# Side-chain swaps in a minibinder for Immunity protein 50

The target is Immunity protein 50 from Pseudomonas.

Target sequence: MKFWNDFDRSIFFNKVFSMPIPIGEIVLFSIDIDNHRSHITLAFDIPEIPDKPPEKWTSEGFNTCRIGLSCGELSDVIIKNIPTLNSLHMTVQKQDDFFLARAESADSLIEFKTKYPSLCGPSVYINDPDSACC

Starting binder sequence: HYSPEEELAIRLLEKAGAEPDPKAIDRAAFAVSFLMSYYGISADKFAEKVDAEKGSEPVDALLDFVAQVANAENVDDVEYTEEVMSQIDELLNN

Predicted complex (target, then binder):
């Protein structure tokens, strides 16, 4: 996988970005594991900003784009040192029977195999690092 | 137990005459969640607008879109054309 646009359920992502957006750096927001369904959902911010936003997003203002991956039929899940603020380098490699998702930094690793990765979002918000409360 | 997005998706599927099985609900909730974010409206406000314009072209276009998404083997193959967007925009954009 080279672009976020390559995932299933990218129809809405394609609406707010005029060009393909490469998979790369993310800032992880949440990990949700539903072990009963063999499912993991990642929510994260990407550095790219929608260049085709609706009026509502423009009028309220935004500086951050959030997307996610919803991944079914998991195997070989590894989570080492969950990050809070540091970015991760993400890759998703298609193999014969599955996709290998890997998000890593010097200190953190999130890696798993999934048969059914799909895109979540997009959405936008204002990330204000000086607003430490709330 | 369903989220507000899933509850709204179920109501829209019922209005569209589509079966609200778990996969259909998941697909419809995906579309509803985006529309709520795109137009900056709550699930309650969304439902209010649909009810207020019952039988209109914008509501019919929304229900057709939601039903297509719910029944699509691949959601990305659903037509989200400028005409469909314009009808939904007329309904949801204030």
């Amino acid at each position: 996988m080279k672009f976020w646009n390559d995932f299933d359920r990218s129809i809405f992502f394609n609406k707010v970005f005029s060009m393909p957006i490469p998979i790369g750096e993310i800032v992880l927001f949440s990990i949700d594991i539903d072990n009963h369904r063999s499912h993991i959902t990642l929510a994260f911010d990407i550095p790219e900003i929608p260049d085709k936003p609706p009026e509502k997003w423009t009028s309220e203002g935004f500086n951050t784009c959030r997307i996610g991956l919803s991944c079914g039929e998991l195997s070989d899940v590894i989570i080492k040192n969950i990050p809070t603020l540091n970015s991760l380098h993400m890759t998703v490699q298609k193999q014969d029977d599955f996709f290998l998702a890997r998000a890593e930094s010097a200190d953190s690793l999130i890696e798993f195999k999934t048969k059914y990765p799909s895109l979540c979002g997009p959405s936008v918000y204002i990330n204000d690092p000086d607003s430490a409360c709330c | 137990h369903y989220s507000p997005e899933e509850e709204l998706a179920i109501r829209l599927l019922e209005k569209a005459g589509a079966e609200p099985d778990p996969k259909a609900i998941d697909r419809a909730a995906f579309a509803v969640s985006f529309l709520m974010s795109y137009y900056g409206i709550s699930a309650d406000k969304f439902a209010e607008k649909v009810d207020a314009e019952k039988g209109s072209e914008p509501v019919d276009a929304l229900l057709d879109f939601v039903a297509q998404v719910a029944n699509a083997e691949n959601v990305d193959d659903v037509e989200y054309t400028e005409e469909v967007m314009s009808q939904i925009d007329e309904l949801l954009n204030n």

Nothing here is measured: all structures and effects on binding are a model's predictions.

## Helix 2 and helix 5

Step 1. What does p.Phe30Glu, in helix 2, do to the starting binder?

Prediction: The swap is predicted to be strongly deleterious. Phe30 rests against the target's Arg9, Ile11 and Phe12, whereas the glutamate variant cannot be placed with confidence. A charged group probably suits this largely hydrophobic patch poorly. The starting design remains the template, the best design so far.

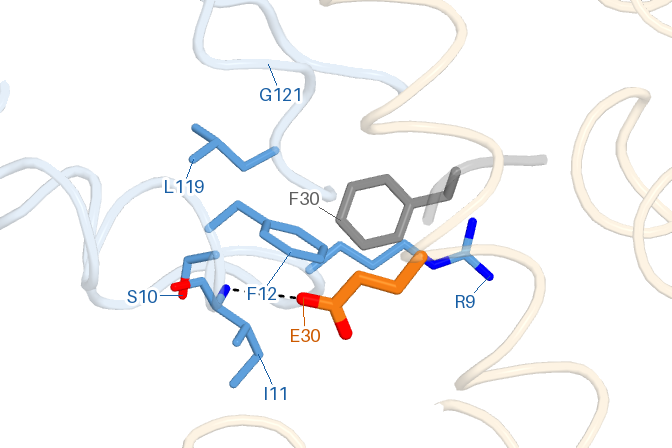
The p.Phe30Glu swap, with the old side chain gray, the new one orange, and target residues including Arg9, Ile11 and Phe12 blue. Here and below, any dashes link polar atoms that lie close in one sampled model; the description keeps to bonds found in a majority of the models.

Step 2. How does p.Met85Asp, in the binder's helix 5, fare?

Prediction: It is predicted to be beneficial and joins the template. Methionine lies against the target's Lys15, while aspartate forms a salt bridge with it, so charge pairing likely explains the gain. Binder Tyr38 also picks up contact with target Val16.

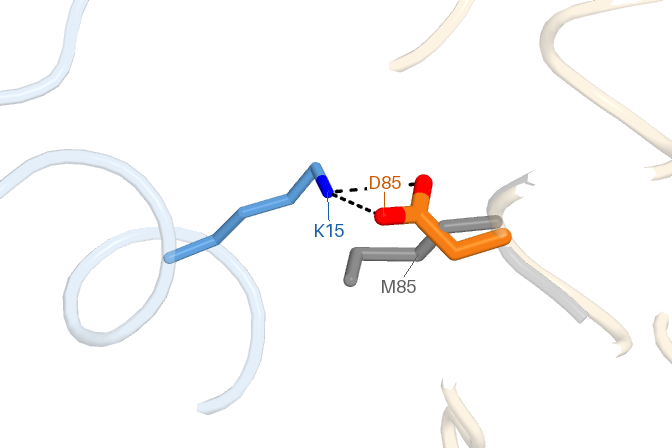
The p.Met85Asp swap beside target Lys15.

Step 3. What follows from p.Phe30Ser + p.Phe65Tyr + p.Asp85Gln, in binder helices 2, 4 and 5?

Prediction: A strongly deleterious effect is predicted, and the template stands. Ser30 loses target Ile11 and only grazes Arg9 and Phe12. Tyr65 merely brushes target Phe12, where phenylalanine packed, and Gln85 reduces the Lys15 salt bridge to a hydrogen bond. Binder Arg27 no longer sits near the like-charged target Arg9, but any relief seems insufficient. No single swap can be blamed.

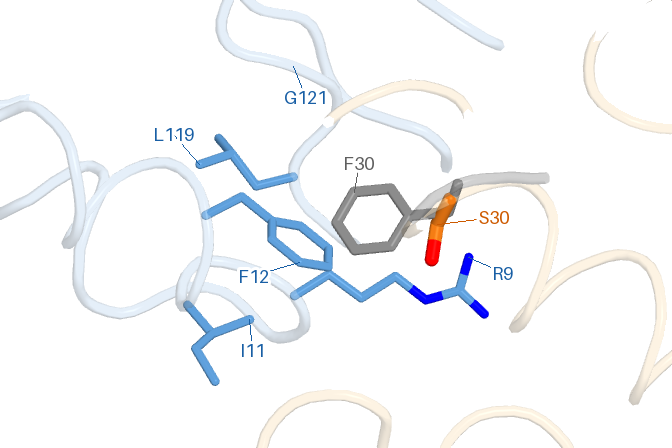
The p.Phe30Ser swap near target Arg9, Ile11 and Phe12.

## The binder's periphery and the Phe12 patch on the target

Step 4. What is the effect of p.Tyr2Leu, in the binder's N-terminal loop?

Prediction: This swap is predicted to be neutral and is not kept. Neither side chain has a lasting contact with the target, which fits the lack of change.

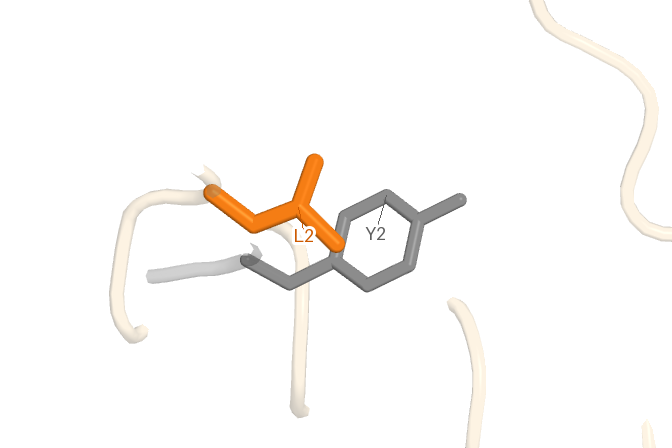
The p.Tyr2Leu swap, with no target residue close enough to draw.

Step 5. How does the binder respond to p.Asp21Thr + p.Ala31Val + p.Phe65Tyr, in a loop, helix 2 and helix 4?

Prediction: Together they are predicted to be strongly beneficial, and all three enter the template. Position 21 has no stable target contact either way. Val31 meets target Phe12 as alanine did, while Tyr65 trades packing on Phe12 for a light touch on Ile11 and Phe12. Binder Val75 gains contact with target Arg9, and binder Asp76 loses hydrogen bonds to the target backbone at Ser10 and Ile11. The larger valine may fill space beside Phe12 better, but its contribution is not isolated.

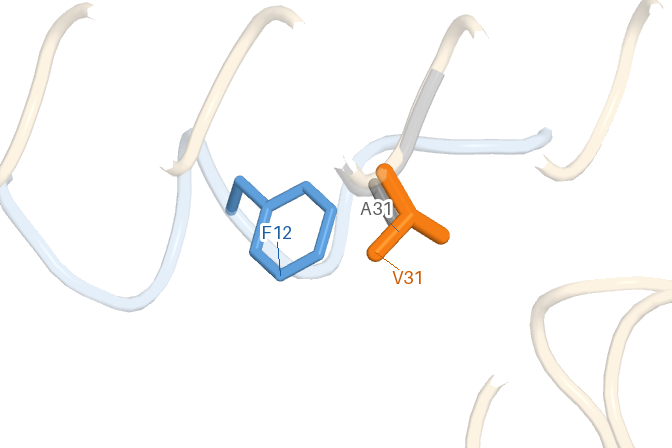
The p.Ala31Val swap beside target Phe12.

## Around the target's Lys15 and Trp57

Step 6. What happens with p.Asp85Tyr in binder helix 5?

Prediction: The change is predicted to be deleterious, so Asp85 stays. Tyrosine leans on target Lys15 in place of the salt bridge, and binder Phe34 loses its contact with that lysine. As with methionine, packing appears to be worth less here than a negative charge.

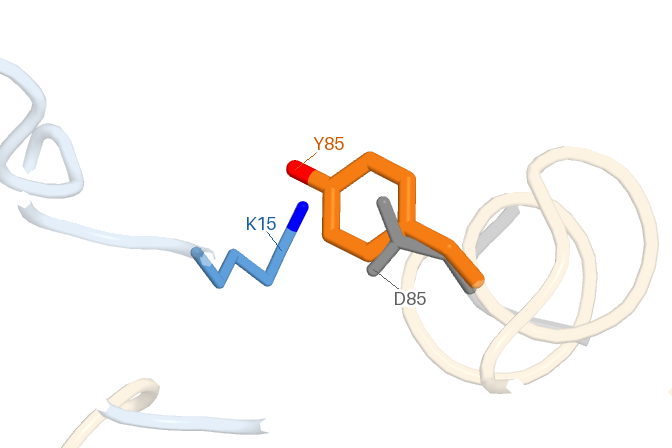
The p.Asp85Tyr swap beside target Lys15.

Step 7. How does p.Ser37Asn, in binder helix 2, compare with the template?

Prediction: Asparagine is predicted to be deleterious and is dropped. The backbone hydrogen bond to target Trp57 persists, and binder Asp76 regains its bond to the backbone of target Ser10. These contacts do not explain the decline.

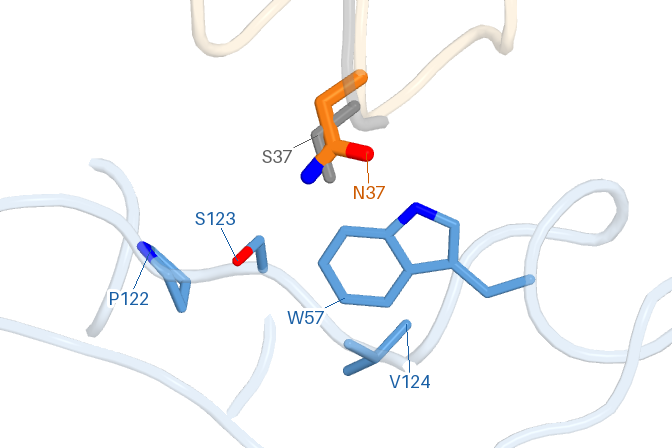
The p.Ser37Asn swap near target Trp57, Pro122, Ser123 and Val124.

Step 8. What does p.Val78Phe do in the binder loop preceding helix 5?

Prediction: It is predicted to be strongly deleterious, and valine is retained. Neither residue steadily touches the target, so contacts offer no explanation. Possibly the bulky ring disturbs the loop, which carries the interface residues Val75, Asp76 and Tyr80.

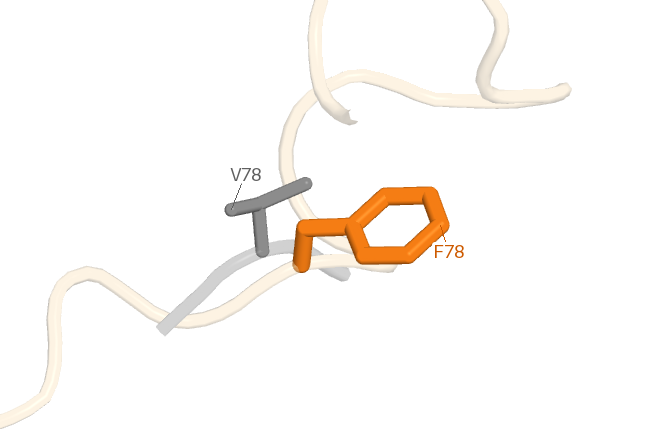
The p.Val78Phe swap, with no target residue within drawing range.

Step 9. What comes of p.Tyr39Glu, at the end of binder helix 2?

Prediction: A neutral result is predicted, leaving the template unchanged. Both side chains only skim target Lys56, and glutamate forms no salt bridge despite its complementary charge. A new contact between binder Ser37 and target Ser123 brings no evident gain.

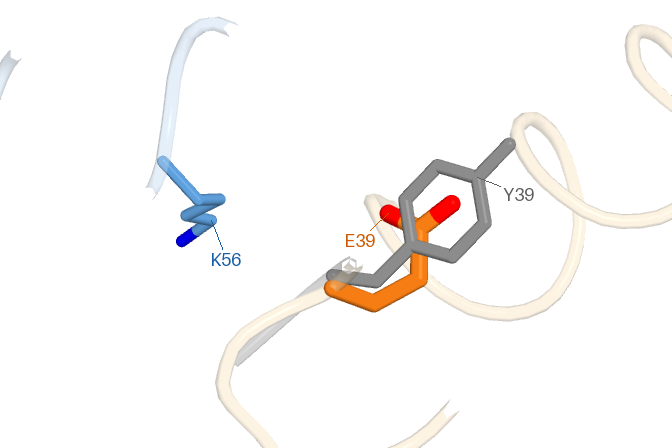
The p.Tyr39Glu swap beside target Lys56.

Step 10. How does p.Ser37Tyr fare in the same helix?

Prediction: Tyrosine is predicted to be deleterious, so Ser37 remains. Serine's backbone hydrogen bond to target Trp57 gives way to packing against Trp57 and Ser123 and a hydrogen bond to the Val124 backbone. Further hydrogen bonds link binder Tyr39 to target Lys56, and binder Asp76 to target Asp8 and Ser10, but binder Phe34 loses target Lys15. Since asparagine also does worse, the position may prefer a small residue, whatever contacts a larger one adds.

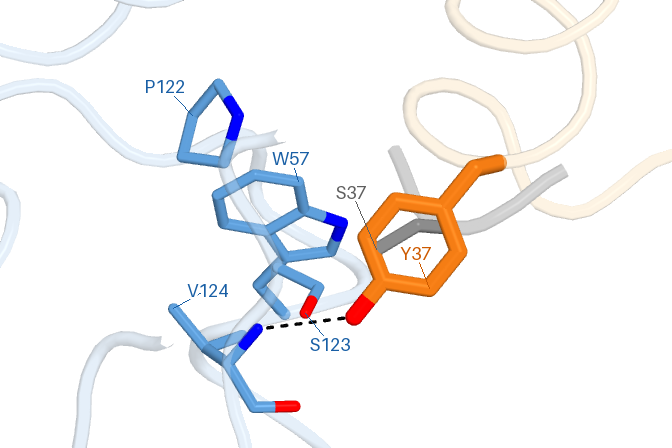
The p.Ser37Tyr swap near target Trp57, Ser123 and Val124.

## Helix 2 and the neighbouring loops

Step 11. What results from p.Phe30Val + p.Glu53Leu + p.Ser86Ala, in binder helices 2, 3 and 5?

Prediction: The combination is predicted to be strongly deleterious and is set aside. Val30 keeps contact with target Arg9 but loses Ile11 and Phe12. Positions 53 and 86 have no persistent target contact before or after. That points to position 30, though this step cannot separate the swaps.

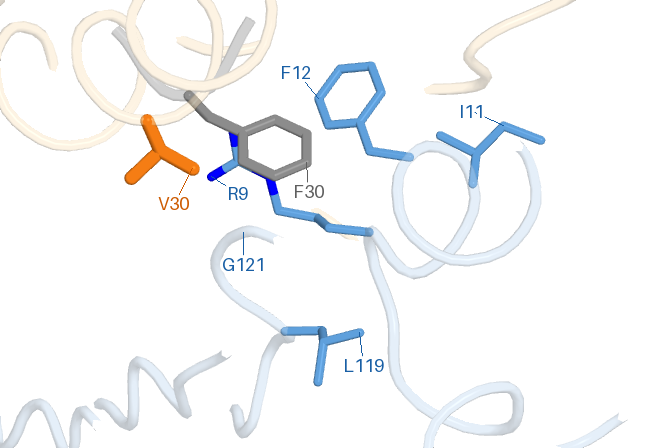
The p.Phe30Val swap near target Arg9, Ile11 and Phe12.

Step 12. What is the effect of p.Gly40Leu, in the binder loop after helix 2?

Prediction: Leucine is predicted to be neutral and is not carried forward. Glycine hardly reaches target Lys56, whereas leucine lies against Lys56, Trp57 and Glu60. Binder Tyr38 and Tyr39 add backbone hydrogen bonds to target Trp57 and Lys56, respectively. Why the extra contacts bring no gain is unclear.

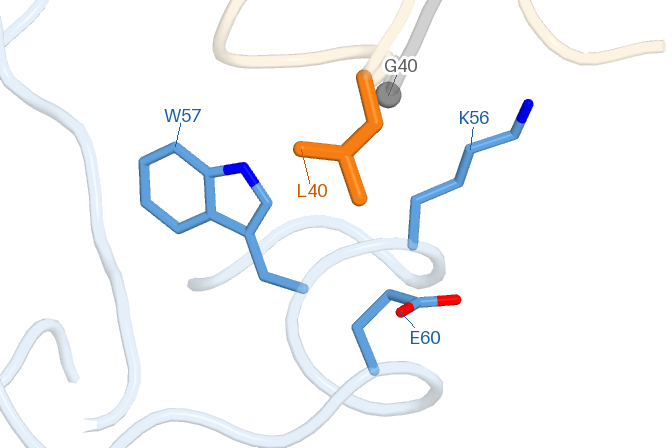
The p.Gly40Leu swap near target Lys56, Trp57 and Glu60.

Step 13. What does p.Phe30Val do to the binder on its own?

Prediction: Alone, it is predicted to be strongly deleterious, and Phe30 stays. Valine touches target Arg9 and Cys120 but again misses Ile11 and Phe12. Binder Ser37 gains a hydrogen bond to target Trp57, while binder Asp76 loses one to the backbone of target Arg9. This swap suffices for a large loss like that in step 11, probably because valine cannot span the patch.

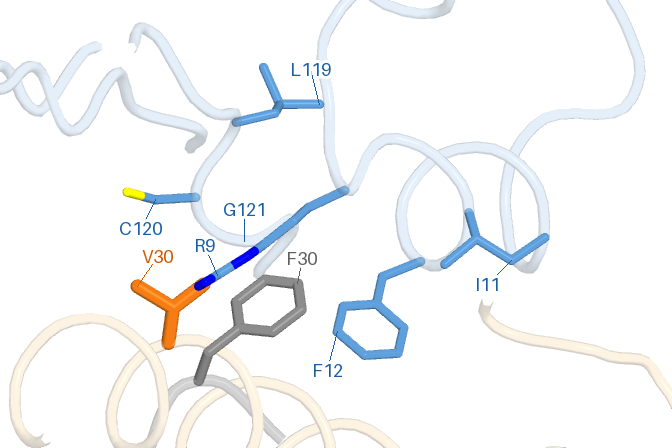
The p.Phe30Val swap near target Arg9, Ile11, Phe12 and Cys120.

Step 14. How does p.Phe30Met behave at that position?

Prediction: A strongly deleterious outcome is predicted, and the template holds. Methionine keeps target Arg9 but not Ile11 or Phe12, and binder Val75 loses its own contact with Arg9. A long hydrophobic chain seems unable to replace the broad, flat ring.

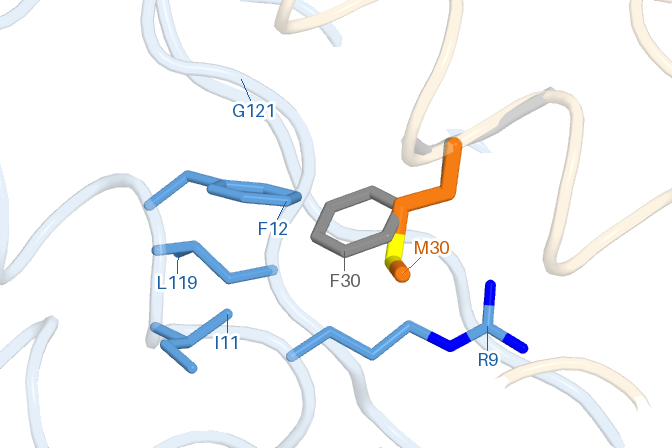
The p.Phe30Met swap near target Arg9, Ile11 and Phe12.

Step 15. What follows from p.Tyr80Arg, in the binder loop before helix 5?

Prediction: The swap is predicted to be deleterious and is not adopted. Arginine rests on target Phe12 as tyrosine does, but brings a positive charge near target Lys15. Repulsion is the likely cost.

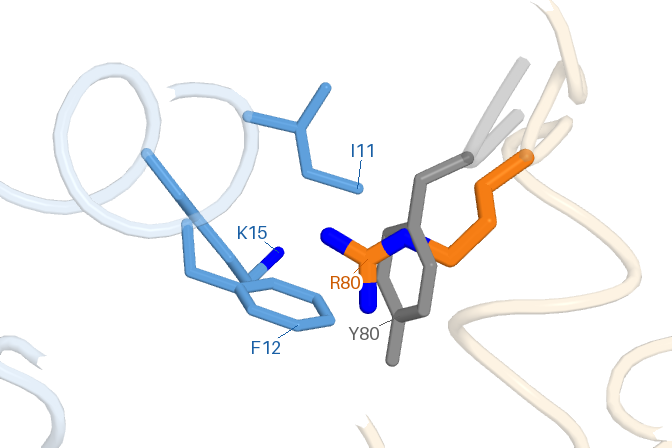
The p.Tyr80Arg swap near target Ile11, Phe12 and Lys15.

Step 16. What happens with p.Phe34Tyr in binder helix 2?

Prediction: The added hydroxyl is predicted to be strongly deleterious, so Phe34 is kept. Phenylalanine contacts target Phe12, Lys15 and Pro122. Tyrosine loses Lys15, and binder Tyr38 parts from target Lys15 and Val16. The polar group may fit poorly in this site and shift the neighbouring packing.

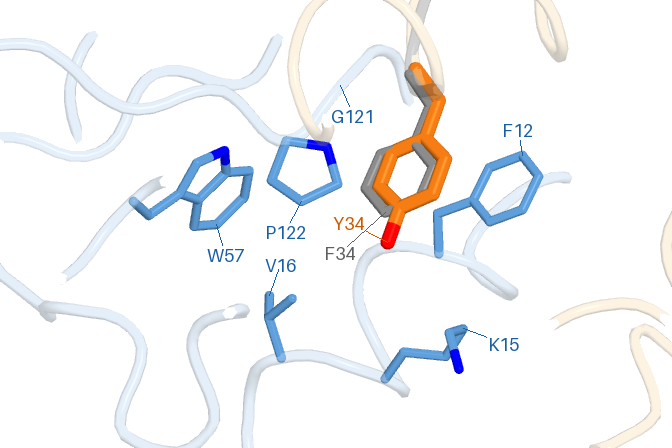
The p.Phe34Tyr swap near target Phe12, Lys15, Val16 and Pro122.

## The whole interface

The best design carries p.Asp21Thr + p.Ala31Val + p.Phe65Tyr + p.Met85Asp, a set predicted to be strongly beneficial relative to the start. Its interface is modelled with confidence.

Final binder sequence: HYSPEEELAIRLLEKAGAEPTPKAIDRAAFVVSFLMSYYGISADKFAEKVDAEKGSEPVDALLDYVAQVANAENVDDVEYTEEVDSQIDELLNN

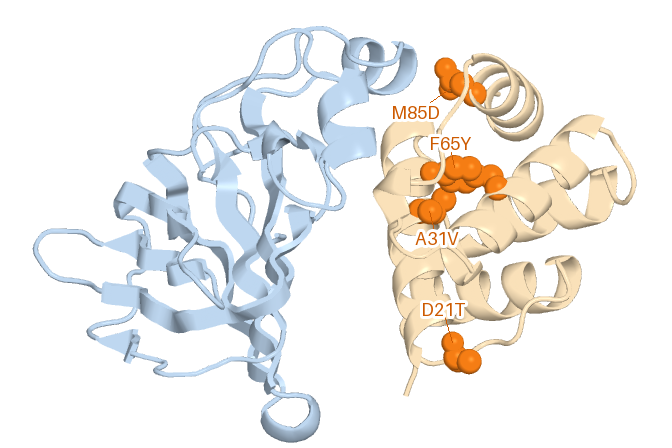
The final complex, with the target pale blue, the binder pale orange, and side chains that differ from the start as orange spheres.

The predictions favor phenylalanine at binder position 30, covering target Arg9, Ile11 and Phe12, and at 34, against target Phe12, Lys15 and Pro122. Binder Val31, Tyr38, Val75 and Tyr80 extend this packing, although the benefit of Val31 is seen only together with Thr21 and Tyr65. Acidic binder residues meet the target's positive charges: Asp85 pairs with Lys15, and Asp26, never varied, with Arg9. Near target Trp57, a small serine is preferred at binder position 37.

In the binder, the predictions argue against a nonaromatic residue at 30, a ring hydroxyl at 34, more bulk at 37 or 78, a positive charge at 80, and loss of the negative charge at 85. Swaps at 39 and 40, facing target Lys56, offer no predicted gain even when they add contacts.